The target is a tyrosine specific protein phosphatases domain-containing protein from Gammaproteobacteria.

Target sequence: MDWITENIAIGNFVDAKEIKKGETDAILCLIDDCCSEDNDEFHIVVIPLVDAAGNDKRNFKDATDYIDDVVSHGEKILVHCHAGRSRSVCIVARYFMIKDGLTRHQALAKIRERRDIYLSPGIDEILKL

Starting nanobody, numbered sequentially along the chain: QVQLVESGGGLVQAGGSLRLSCAASGRTSSIETTAWFRQAPGKEREFVAAVNKEGGTNYADSVKGRFTISRDNAKNTVFLQMNSLKPEDTAVYYCAASRRPGLRSSSVFYQYWGQGTQVTVSS

A model of the two together, with the target as the first chain:
Amino acid sequence: MDWITENIAIGNFVDAKEIKKGETDAILCLIDDCCSEDNDEFHIVVIPLVDAAGNDKRNFKDATDYIDDVVSHGEKILVHCHAGRSRSVCIVARYFMIKDGLTRHQALAKIRERRDIYLSPGIDEILKL
Amino acid sequence: QVQLVESGGGLVQAGGSLRLSCAASGRTSSIETTAWFRQAPGKEREFVAAVNKEGGTNYADSVKGRFTISRDNAKNTVFLQMNSLKPEDTAVYYCAASRRPGLRSSSVFYQYWGQGTQVTVSS
């Protein structure tokens, strides 16, 4: 898993499964077969996304709102999908676009400095504000 | 770790009142926010109201001024007082709880859910 900012990390499903107490305060899981269950060590939100076009836009808002809730309290969050290169990248990029006013190019470049990106066809719908 | 049980549902005429209760058991000290959601047949589950330990509240626009959410700290129970009921309030009402204090209206923020209680408002 890779820290994009002090408060936001991106990872894959293994990172979420193996994460230790105190590494983050929260986990945002973007897959429906999430290995991270609700427990006393983490607050966990599950918002399954398809790694393609056709997602409900309300899921994008819920995901970025949750990131903002955690970060605005000075807390740390892991945002993950299966590989951590497409869905989670686009959600974190969308958050930077909304919060920091970045263009999609700037937001993706910020993430690419820390983590390899491989966007699936159609997932760029997340980046349309 | 937390179990929620709703009660107080039933049949009531339009303009009437009903009080729902949500009793929490198990590790109730971990609960920071409790909310009510409702689901009418053929519709998506929708937010009704939320209350946190600090006494903050949030209401859906469709229920403001008619519904009141409250807590009884001594009994780990949250109430939804529903006044001036309309046929469109007919739904299954679900109690939900979160370990975070935010008064969020999206169901994804709530980790614990009850089984629901039916409210039917006749005209």
């Amino acid at each position: 898993m890779d820290w994009i900012t002090e408060n936001i990390a991106i990872g894959n499903f293994v990172d979420a499964k193996e994460i230790k107490k105190g590494e983050t305060d929260a986990i945002l899981c973007l897959i429906d077969d999430c290995c991270s269950e609700d427990n006393d060590e983490f607050h966990i939100v599950v918002i399954p996304l398809v790694d393609a076009a056709g997602n409900d836009k309300r899921n994008f808002k819920d995901a970025t709102d949750y990131i903002d809730d955690v970060v605005s309290h000075g807390e740390k969050i892991l945002v993950h999908c299966h590989a951590g290169r497409s869905r989670s990248v686009c959600i974190v990029a969308r958050y930077f676009m909304i919060k920091d006013g970045l263009t999609r190019h700037q937001a993706l470049a910020k993430i690419r400095e820390r983590r390899d990106i491989y966007l699936s066809p159609g997932i760029d719908e997340i980046l349309k504000l | 770790q937390v179990q929620l049980v709703e009660s107080g549902g039933g049949l009531v005429q339009a303009g009437g009142s009903l009080r729902l209760s949500c009793a929490a058991s198990g590790r109730t000290s971990s609960i920071e926010t409790t909310a009510w959601f409702r689901q009418a047949p053929g519709k998506e589950r929708e937010f009704v109201a939320a209350v946190n330990k600090e006494g903050g509240t949030n209401y859906a626009d469709s229920v403001k001024g008619r519904f009141t959410i409250s807590r009884d700290n001594a009994k780990n129970t949250v109430f939804l007082q529903m006044n001036s009921l309309k046929p469109e309030d007919t739904a299954v009402y679900y109690c939900a709880a979160s370990r975070r204090p935010g008064l969020r209206s999206s169901s994804v923020f709530y980790q614990y859910w009850g089984q629901g209680t039916q409210v039917t408002v006749s005209s």

All structures and outcomes here come from computer modelling, and although plausible, none was checked by experiment.

## Variant 1: three positions in CDR1 and CDR3

Arg27Thr, Arg99Lys and Gln111Asp together were predicted to impair binding. In the starting nanobody, which remained the baseline, Arg27 and Arg99 formed salt bridges with target Asp40 and Asp38, and Gln111 touched target Asp38 and His43. The variant could not be placed reliably on the target. Losing positive charge and adding negative charge near an acidic loop may have been responsible.

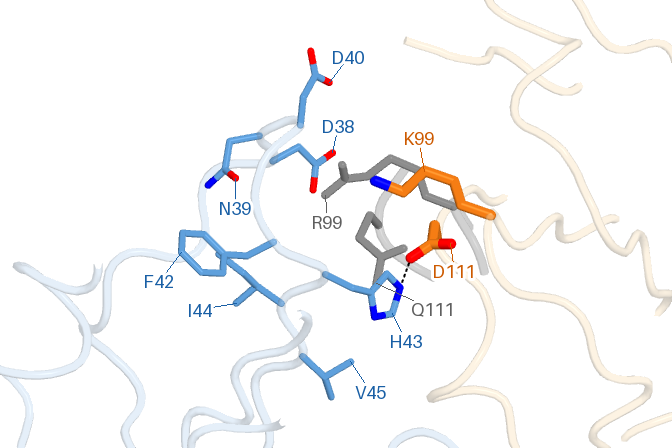
Arg99Lys and Gln111Asp near target Asp38, Asp40 and His43, with old side chains in gray, new ones in orange and target residues in blue. Only one of the repeated predictions is pictured each time, with dashes for its possible hydrogen bonds; the discussion ignores those that don't recur across predictions.

## Variant 2: position 102

Gly102Thr, in CDR3, was superior by the score and became the baseline. Glycine had made no lasting contact, and threonine only grazed Asp69 on a target helix. Nearby, the binder's Arg104 gained a salt bridge with target Asp65, although it also approached the positive target Lys61, and binder Arg100 lost its salt bridge with Asp69. Threonine may have helped by restricting the loop's flexibility.

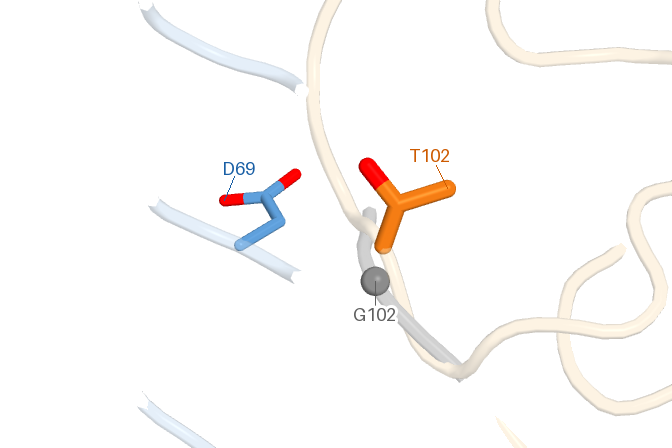
Gly102Thr beside target Asp69.

## Variant 3: position 106

Ser106Phe was predicted to impair binding severely and was dropped. Serine's hydrogen bond to target Asp62 disappeared, and the new ring lay against target Asp65, where the binder's Arg104 lost its packing. In this version of the loop, the two large side chains may have competed for the same patch of helix.

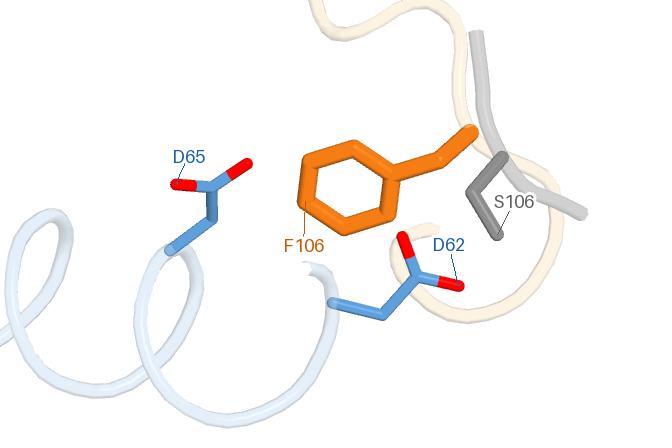
Ser106Phe with target Asp62 and Asp65.

## Variant 4: position 109

By the score, Phe109Tyr was inferior, so the baseline stood. Phenylalanine had rested on target Asp62 and Tyr66. Tyrosine kept the Tyr66 packing and hydrogen-bonded to the backbone of both residues, but it no longer packed on Asp62, and binder Arg100 lost a hydrogen bond to the target's Asp69 backbone. The new bonds apparently did not repay those losses.

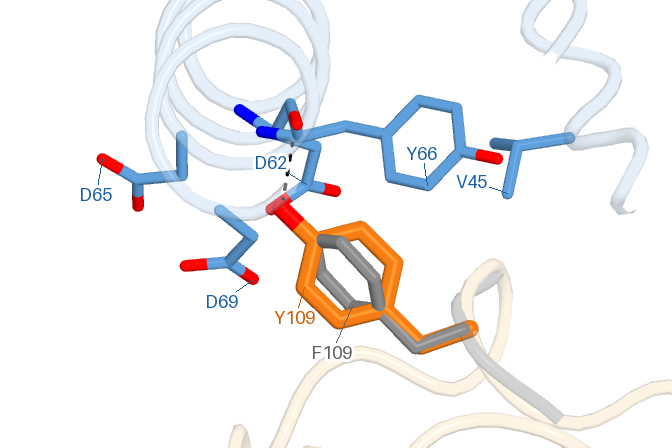
Phe109Tyr among target Val45, Asp62 and Tyr66.

## Variant 5: positions 102, 104 and 106

Combining Thr102Ser, Arg104Tyr and Ser106Arg was predicted to improve binding, and all three were carried forward. Ser102 and Tyr104 both hydrogen-bonded to target Asp69, and binder Arg100 regained its salt bridge there. Position 104 gave up salt bridges with target Asp65 and Asp69 but escaped the like charge of Lys61.

Arg106 replaced serine's hydrogen bond to target Asp62 with a salt bridge, despite lying near target Arg58. The acidic helix seemed well served by this arrangement, though no single mutation could be credited.

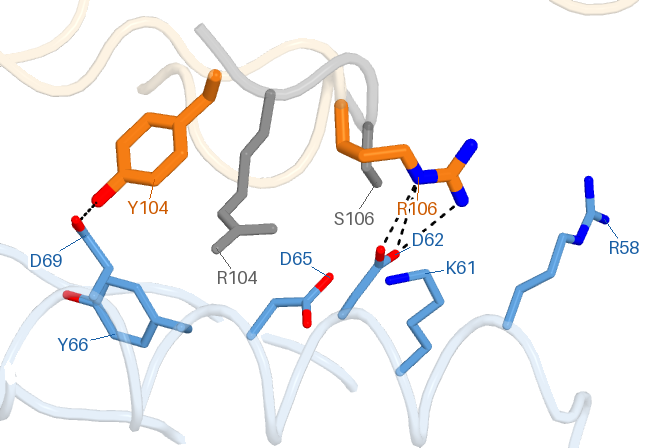
Arg104Tyr and Ser106Arg along target Arg58, Lys61, Asp62, Asp65 and Asp69.

## Variant 6: position 104

Tyr104Ile proved far inferior by the score and was discarded. Tyrosine had both packed against target Asp69 and hydrogen-bonded to it, whereas isoleucine hardly reached it. The binder's Arg27 and Arg99 also lost their packing on target Asp40. A short, branched side chain probably could not cover the helix as the ring had.

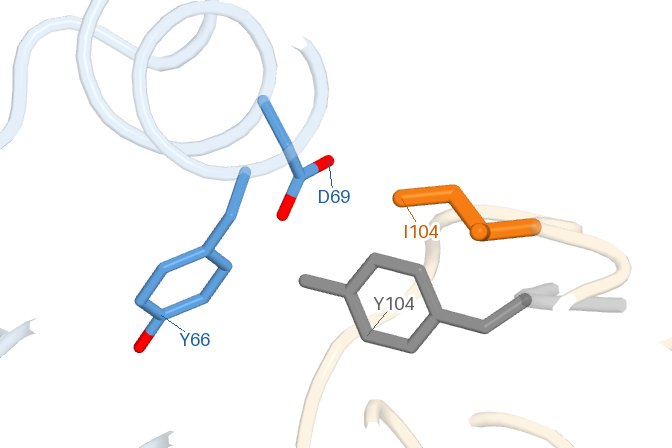
Tyr104Ile near target Tyr66 and Asp69.

## Variant 7: position 111

Gln111Gly left predicted binding essentially unchanged and was not adopted. Glutamine had hydrogen-bonded to His43 and the Ile44 backbone on a target strand, while glycine held no stable contact. Those bonds seemed to be worth little, perhaps because water could satisfy the same groups.

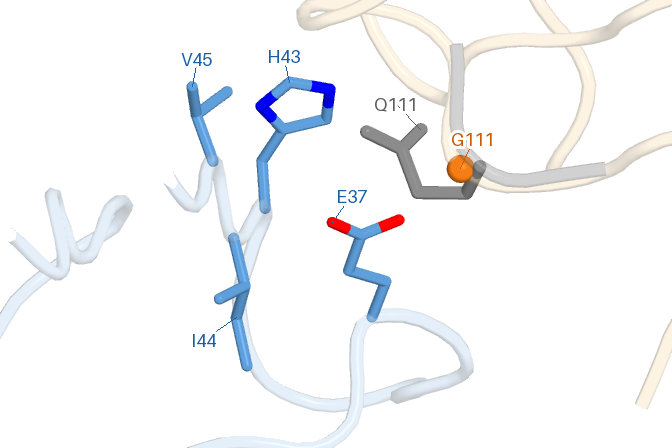
Gln111Gly next to target His43 and Ile44.

## Variant 8: position 104

Tyr104Phe was level with the baseline by the score, and tyrosine stayed. Removing the hydroxyl cost the hydrogen bond to target Asp69, but the ring still packed there. Set beside the isoleucine result, this suggested that the flat aromatic surface mattered more than the hydrogen bond.

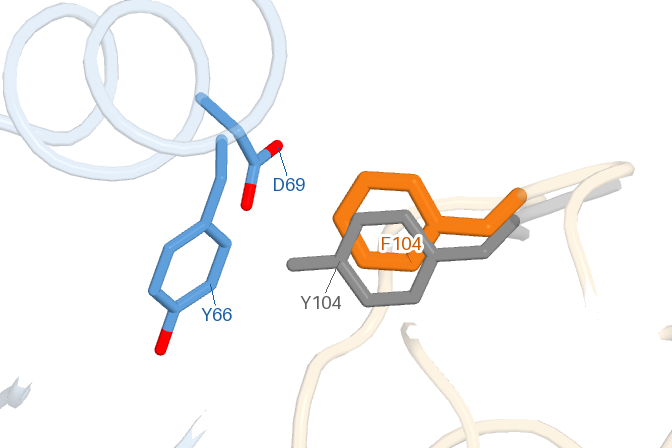
Tyr104Phe near target Tyr66 and Asp69.

## Variant 9: position 112

With Tyr112His, predicted binding was about the same, and the baseline was kept. Tyrosine had touched and hydrogen-bonded to Asp38 in the target's acidic loop. Histidine had no consistent partner, and binder Arg27 stopped packing on target Asp40. These contacts appeared to be dispensable.

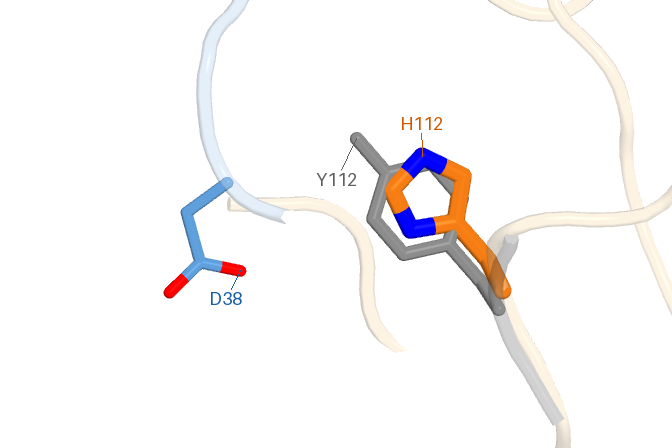
Tyr112His beside target Asp38.

## Variant 10: four positions in CDR3

Ser98Lys, Arg99Tyr, Ser102Gln and Tyr104Leu were together predicted to impair binding greatly, and none was retained. In the baseline, Ser98 hydrogen-bonded to target His43, and Arg99 bound the backbone of target Asn39 and Phe42 while pairing with Asp40. Ser102 and Tyr104 held target Asp69.

The model found no dependable placement for the variant. Disturbing contacts with the loop, strand and helix at once was probably too much, but the blame could not be divided.

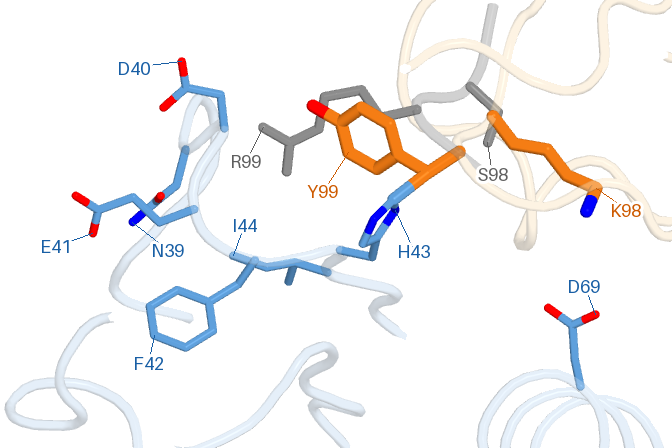
Arg99Tyr and Ser98Lys near target Asn39, Asp40, Phe42 and His43.

## Variant 11: positions 102, 104, 106 and 109

The set of Ser102Thr, Tyr104Phe, Arg106Phe and Phe109Tyr was superior by the score and became the new baseline. Thr102 kept the hydrogen bond to target Asp69 and added packing, while Phe104 spanned target Asp65 and Asp69. Phe106 rested on target Asp62, giving up a salt bridge but also the like charge near Arg58. Tyr109 stayed on target Tyr66 and shifted from Val45 and Asp62 to His43, where it made a backbone hydrogen bond. The binder's Val108 gained packing on target Val45 and Ile47.

Both Phe106 and Tyr109 had fared poorly when introduced alone beside Arg104. Here they made different contacts, which suggested that their value depended on their neighbors.

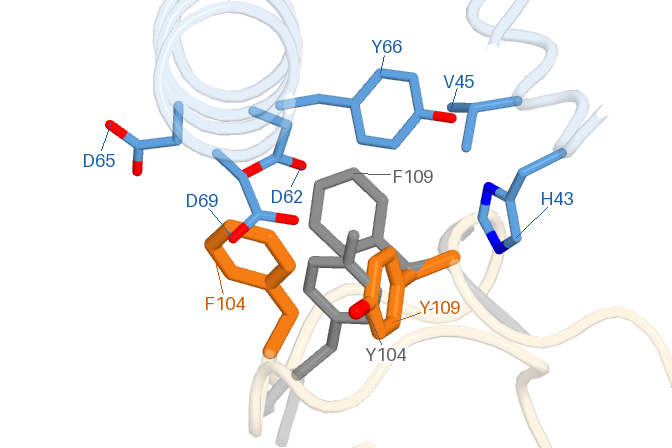
Phe109Tyr and Tyr104Phe with target His43, Asp65, Tyr66 and Asp69.

## Variant 12: positions 100, 104, 106 and 111

Arg100Lys, Phe104Tyr, Phe106Arg and Gln111Leu gave a variant that was far inferior by the score and was set aside. Arg100 had bridged target Asp69 and Glu75 and packed on Val70, but of these lysine kept only Glu75. Tyr104 hydrogen-bonded to target Asp69 and left Asp65, while Arg106 paired with target Asp62 but pressed against Arg58. Leu111 lost the contacts with target His43, as did binder Tyr109.

Tyr104 and Arg106 had served in an earlier baseline, so losing arginine's broad, two-way charge pairing at position 100 was a plausible cause, though it was never tested alone.

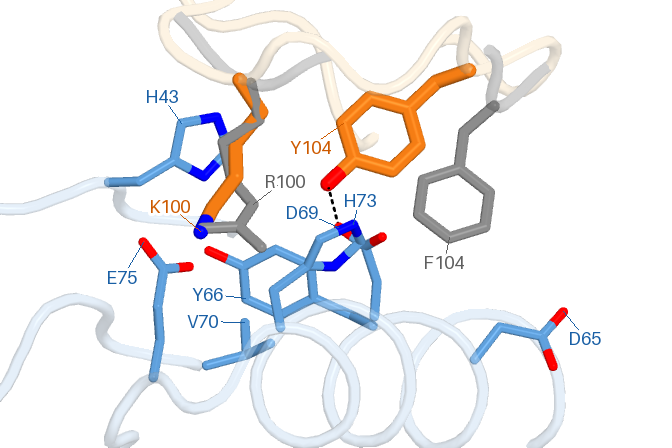
Arg100Lys and Phe104Tyr near target His43, Asp69, Val70 and Glu75.

## Variant 13: position 109

A large impairment of binding was predicted for Tyr109Ala, which was rejected. The ring had packed between His43 on the target strand and Tyr66 on the helix, whereas alanine only brushed His43 and Val45. The binder's Phe104 shifted from target Asp65 to Tyr66, apparently without making up for the missing ring.

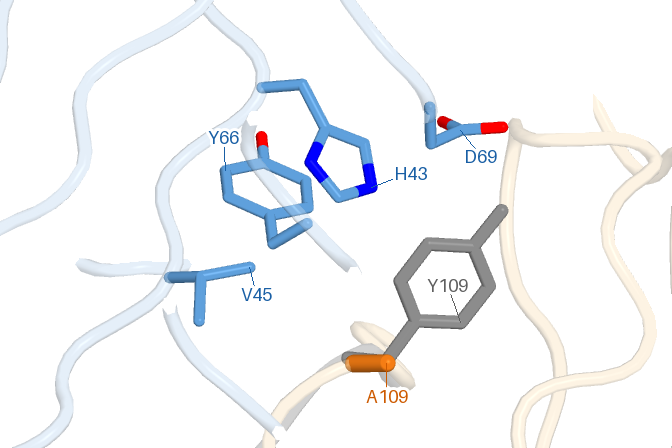
Tyr109Ala among target His43, Val45 and Tyr66.

## Variant 14: position 102

Thr102Glu was markedly inferior by the score, so threonine remained. Glutamate still touched target Asp69, but it replaced a hydrogen bond with two negative charges side by side. That repulsion likely outweighed a new hydrogen bond from binder Tyr109 to the same aspartate.

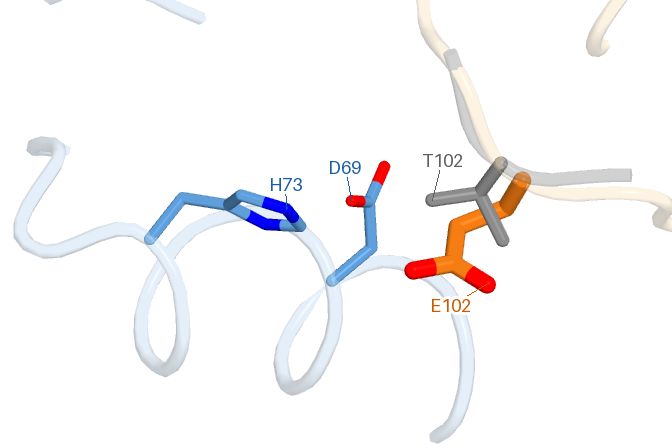
Thr102Glu near target Asp69 and His73.

## Variant 15: position 106

Phe106Gly was predicted to impair binding substantially and was not kept. The packing on target Asp62 vanished with the ring. In addition, binder Phe104 lost target Asp65 and binder Tyr109 lost its packing on target His43. Phe106 may therefore have supported the neighboring rings as well as making its own contact.

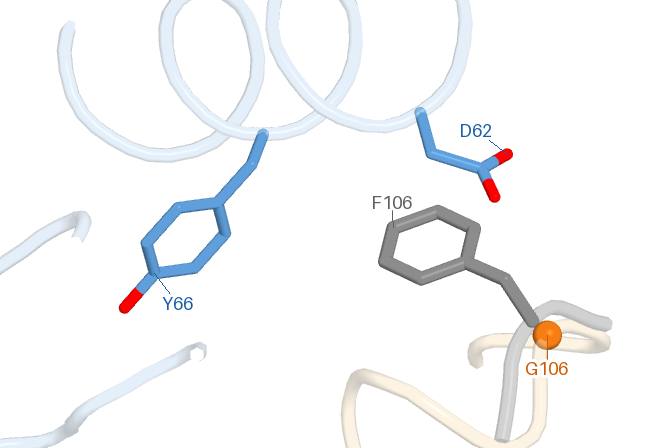
Phe106Gly near target Asp62 and Tyr66.

## Variant 16: positions 33, 106 and 109

Thr33Val, Phe106Gly and Tyr109Phe were jointly far inferior by the score, leaving the baseline in place. Position 33, in CDR1, had no regular target contact before or after. Gly106 again vacated target Asp62, and although binder Val108 and Phe109 moved onto it, Phe109 lost target His43. Since Phe106Gly alone had been very costly, it could have accounted for the result.

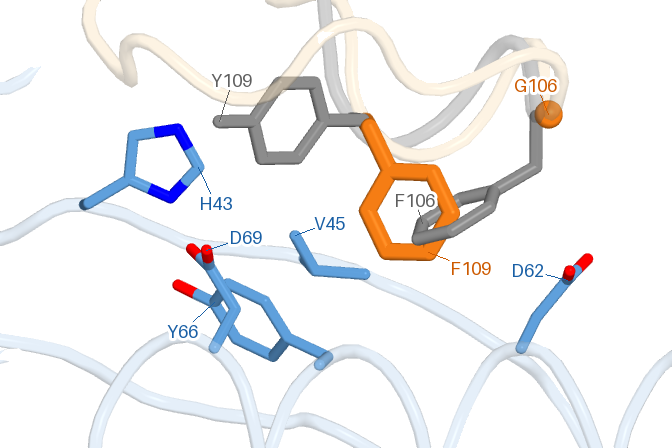
Tyr109Phe and Phe106Gly with target His43, Val45, Asp62 and Tyr66.

## The resulting nanobody

Variant 11 was the best design overall. It carried Gly102Thr, Arg104Phe, Ser106Phe and Phe109Tyr relative to the start, was far superior to it by the score, and had a confidently modelled interface.

Final sequence: QVQLVESGGGLVQAGGSLRLSCAASGRTSSIETTAWFRQAPGKEREFVAAVNKEGGTNYADSVKGRFTISRDNAKNTVFLQMNSLKPEDTAVYYCAASRRPTLFSFSVYYQYWGQGTQVTVSS

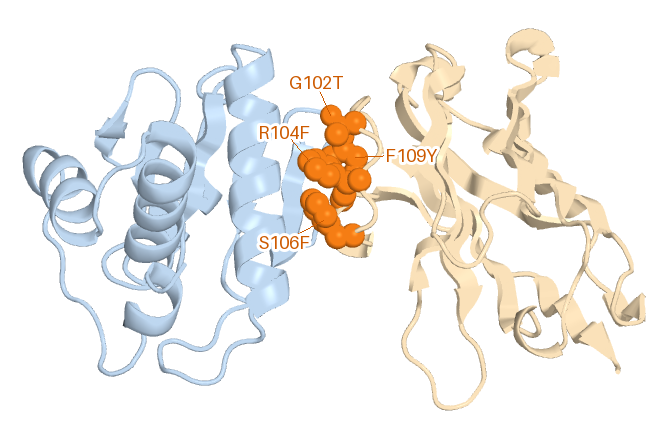
The whole final complex, with the target in pale blue, the binder in pale orange and side chains that differ from the start as orange spheres.

## What this target wants from a binder

The predictions favored a CDR3 that covers the target's acidic helix and adjacent strand with aromatic rings. On the binder, that meant Phe or Tyr at 104 against target Asp69, Phe at 106 on Asp62, and a ring at 109 on Tyr66. Phe106 and Tyr109 succeeded only as part of a combined change, so these positions are best considered together. Position 102 suited a small hydroxyl side chain, Thr or Ser, that can hydrogen-bond to Asp69.

Every baseline also kept binder Arg27 and Arg99 at the acidic loop, Ser98 near target His43, Arg100 near Glu75, and Val108 by the hydrophobic strand, although none was tested individually. Gln111 and Tyr112 each tolerated the one single replacement tried.

The predictions argued against a negative charge at 102, isoleucine at 104, glycine at 106 and alanine at 109. Once the rings were in place, losing their packing was generally more costly than losing a hydrogen bond.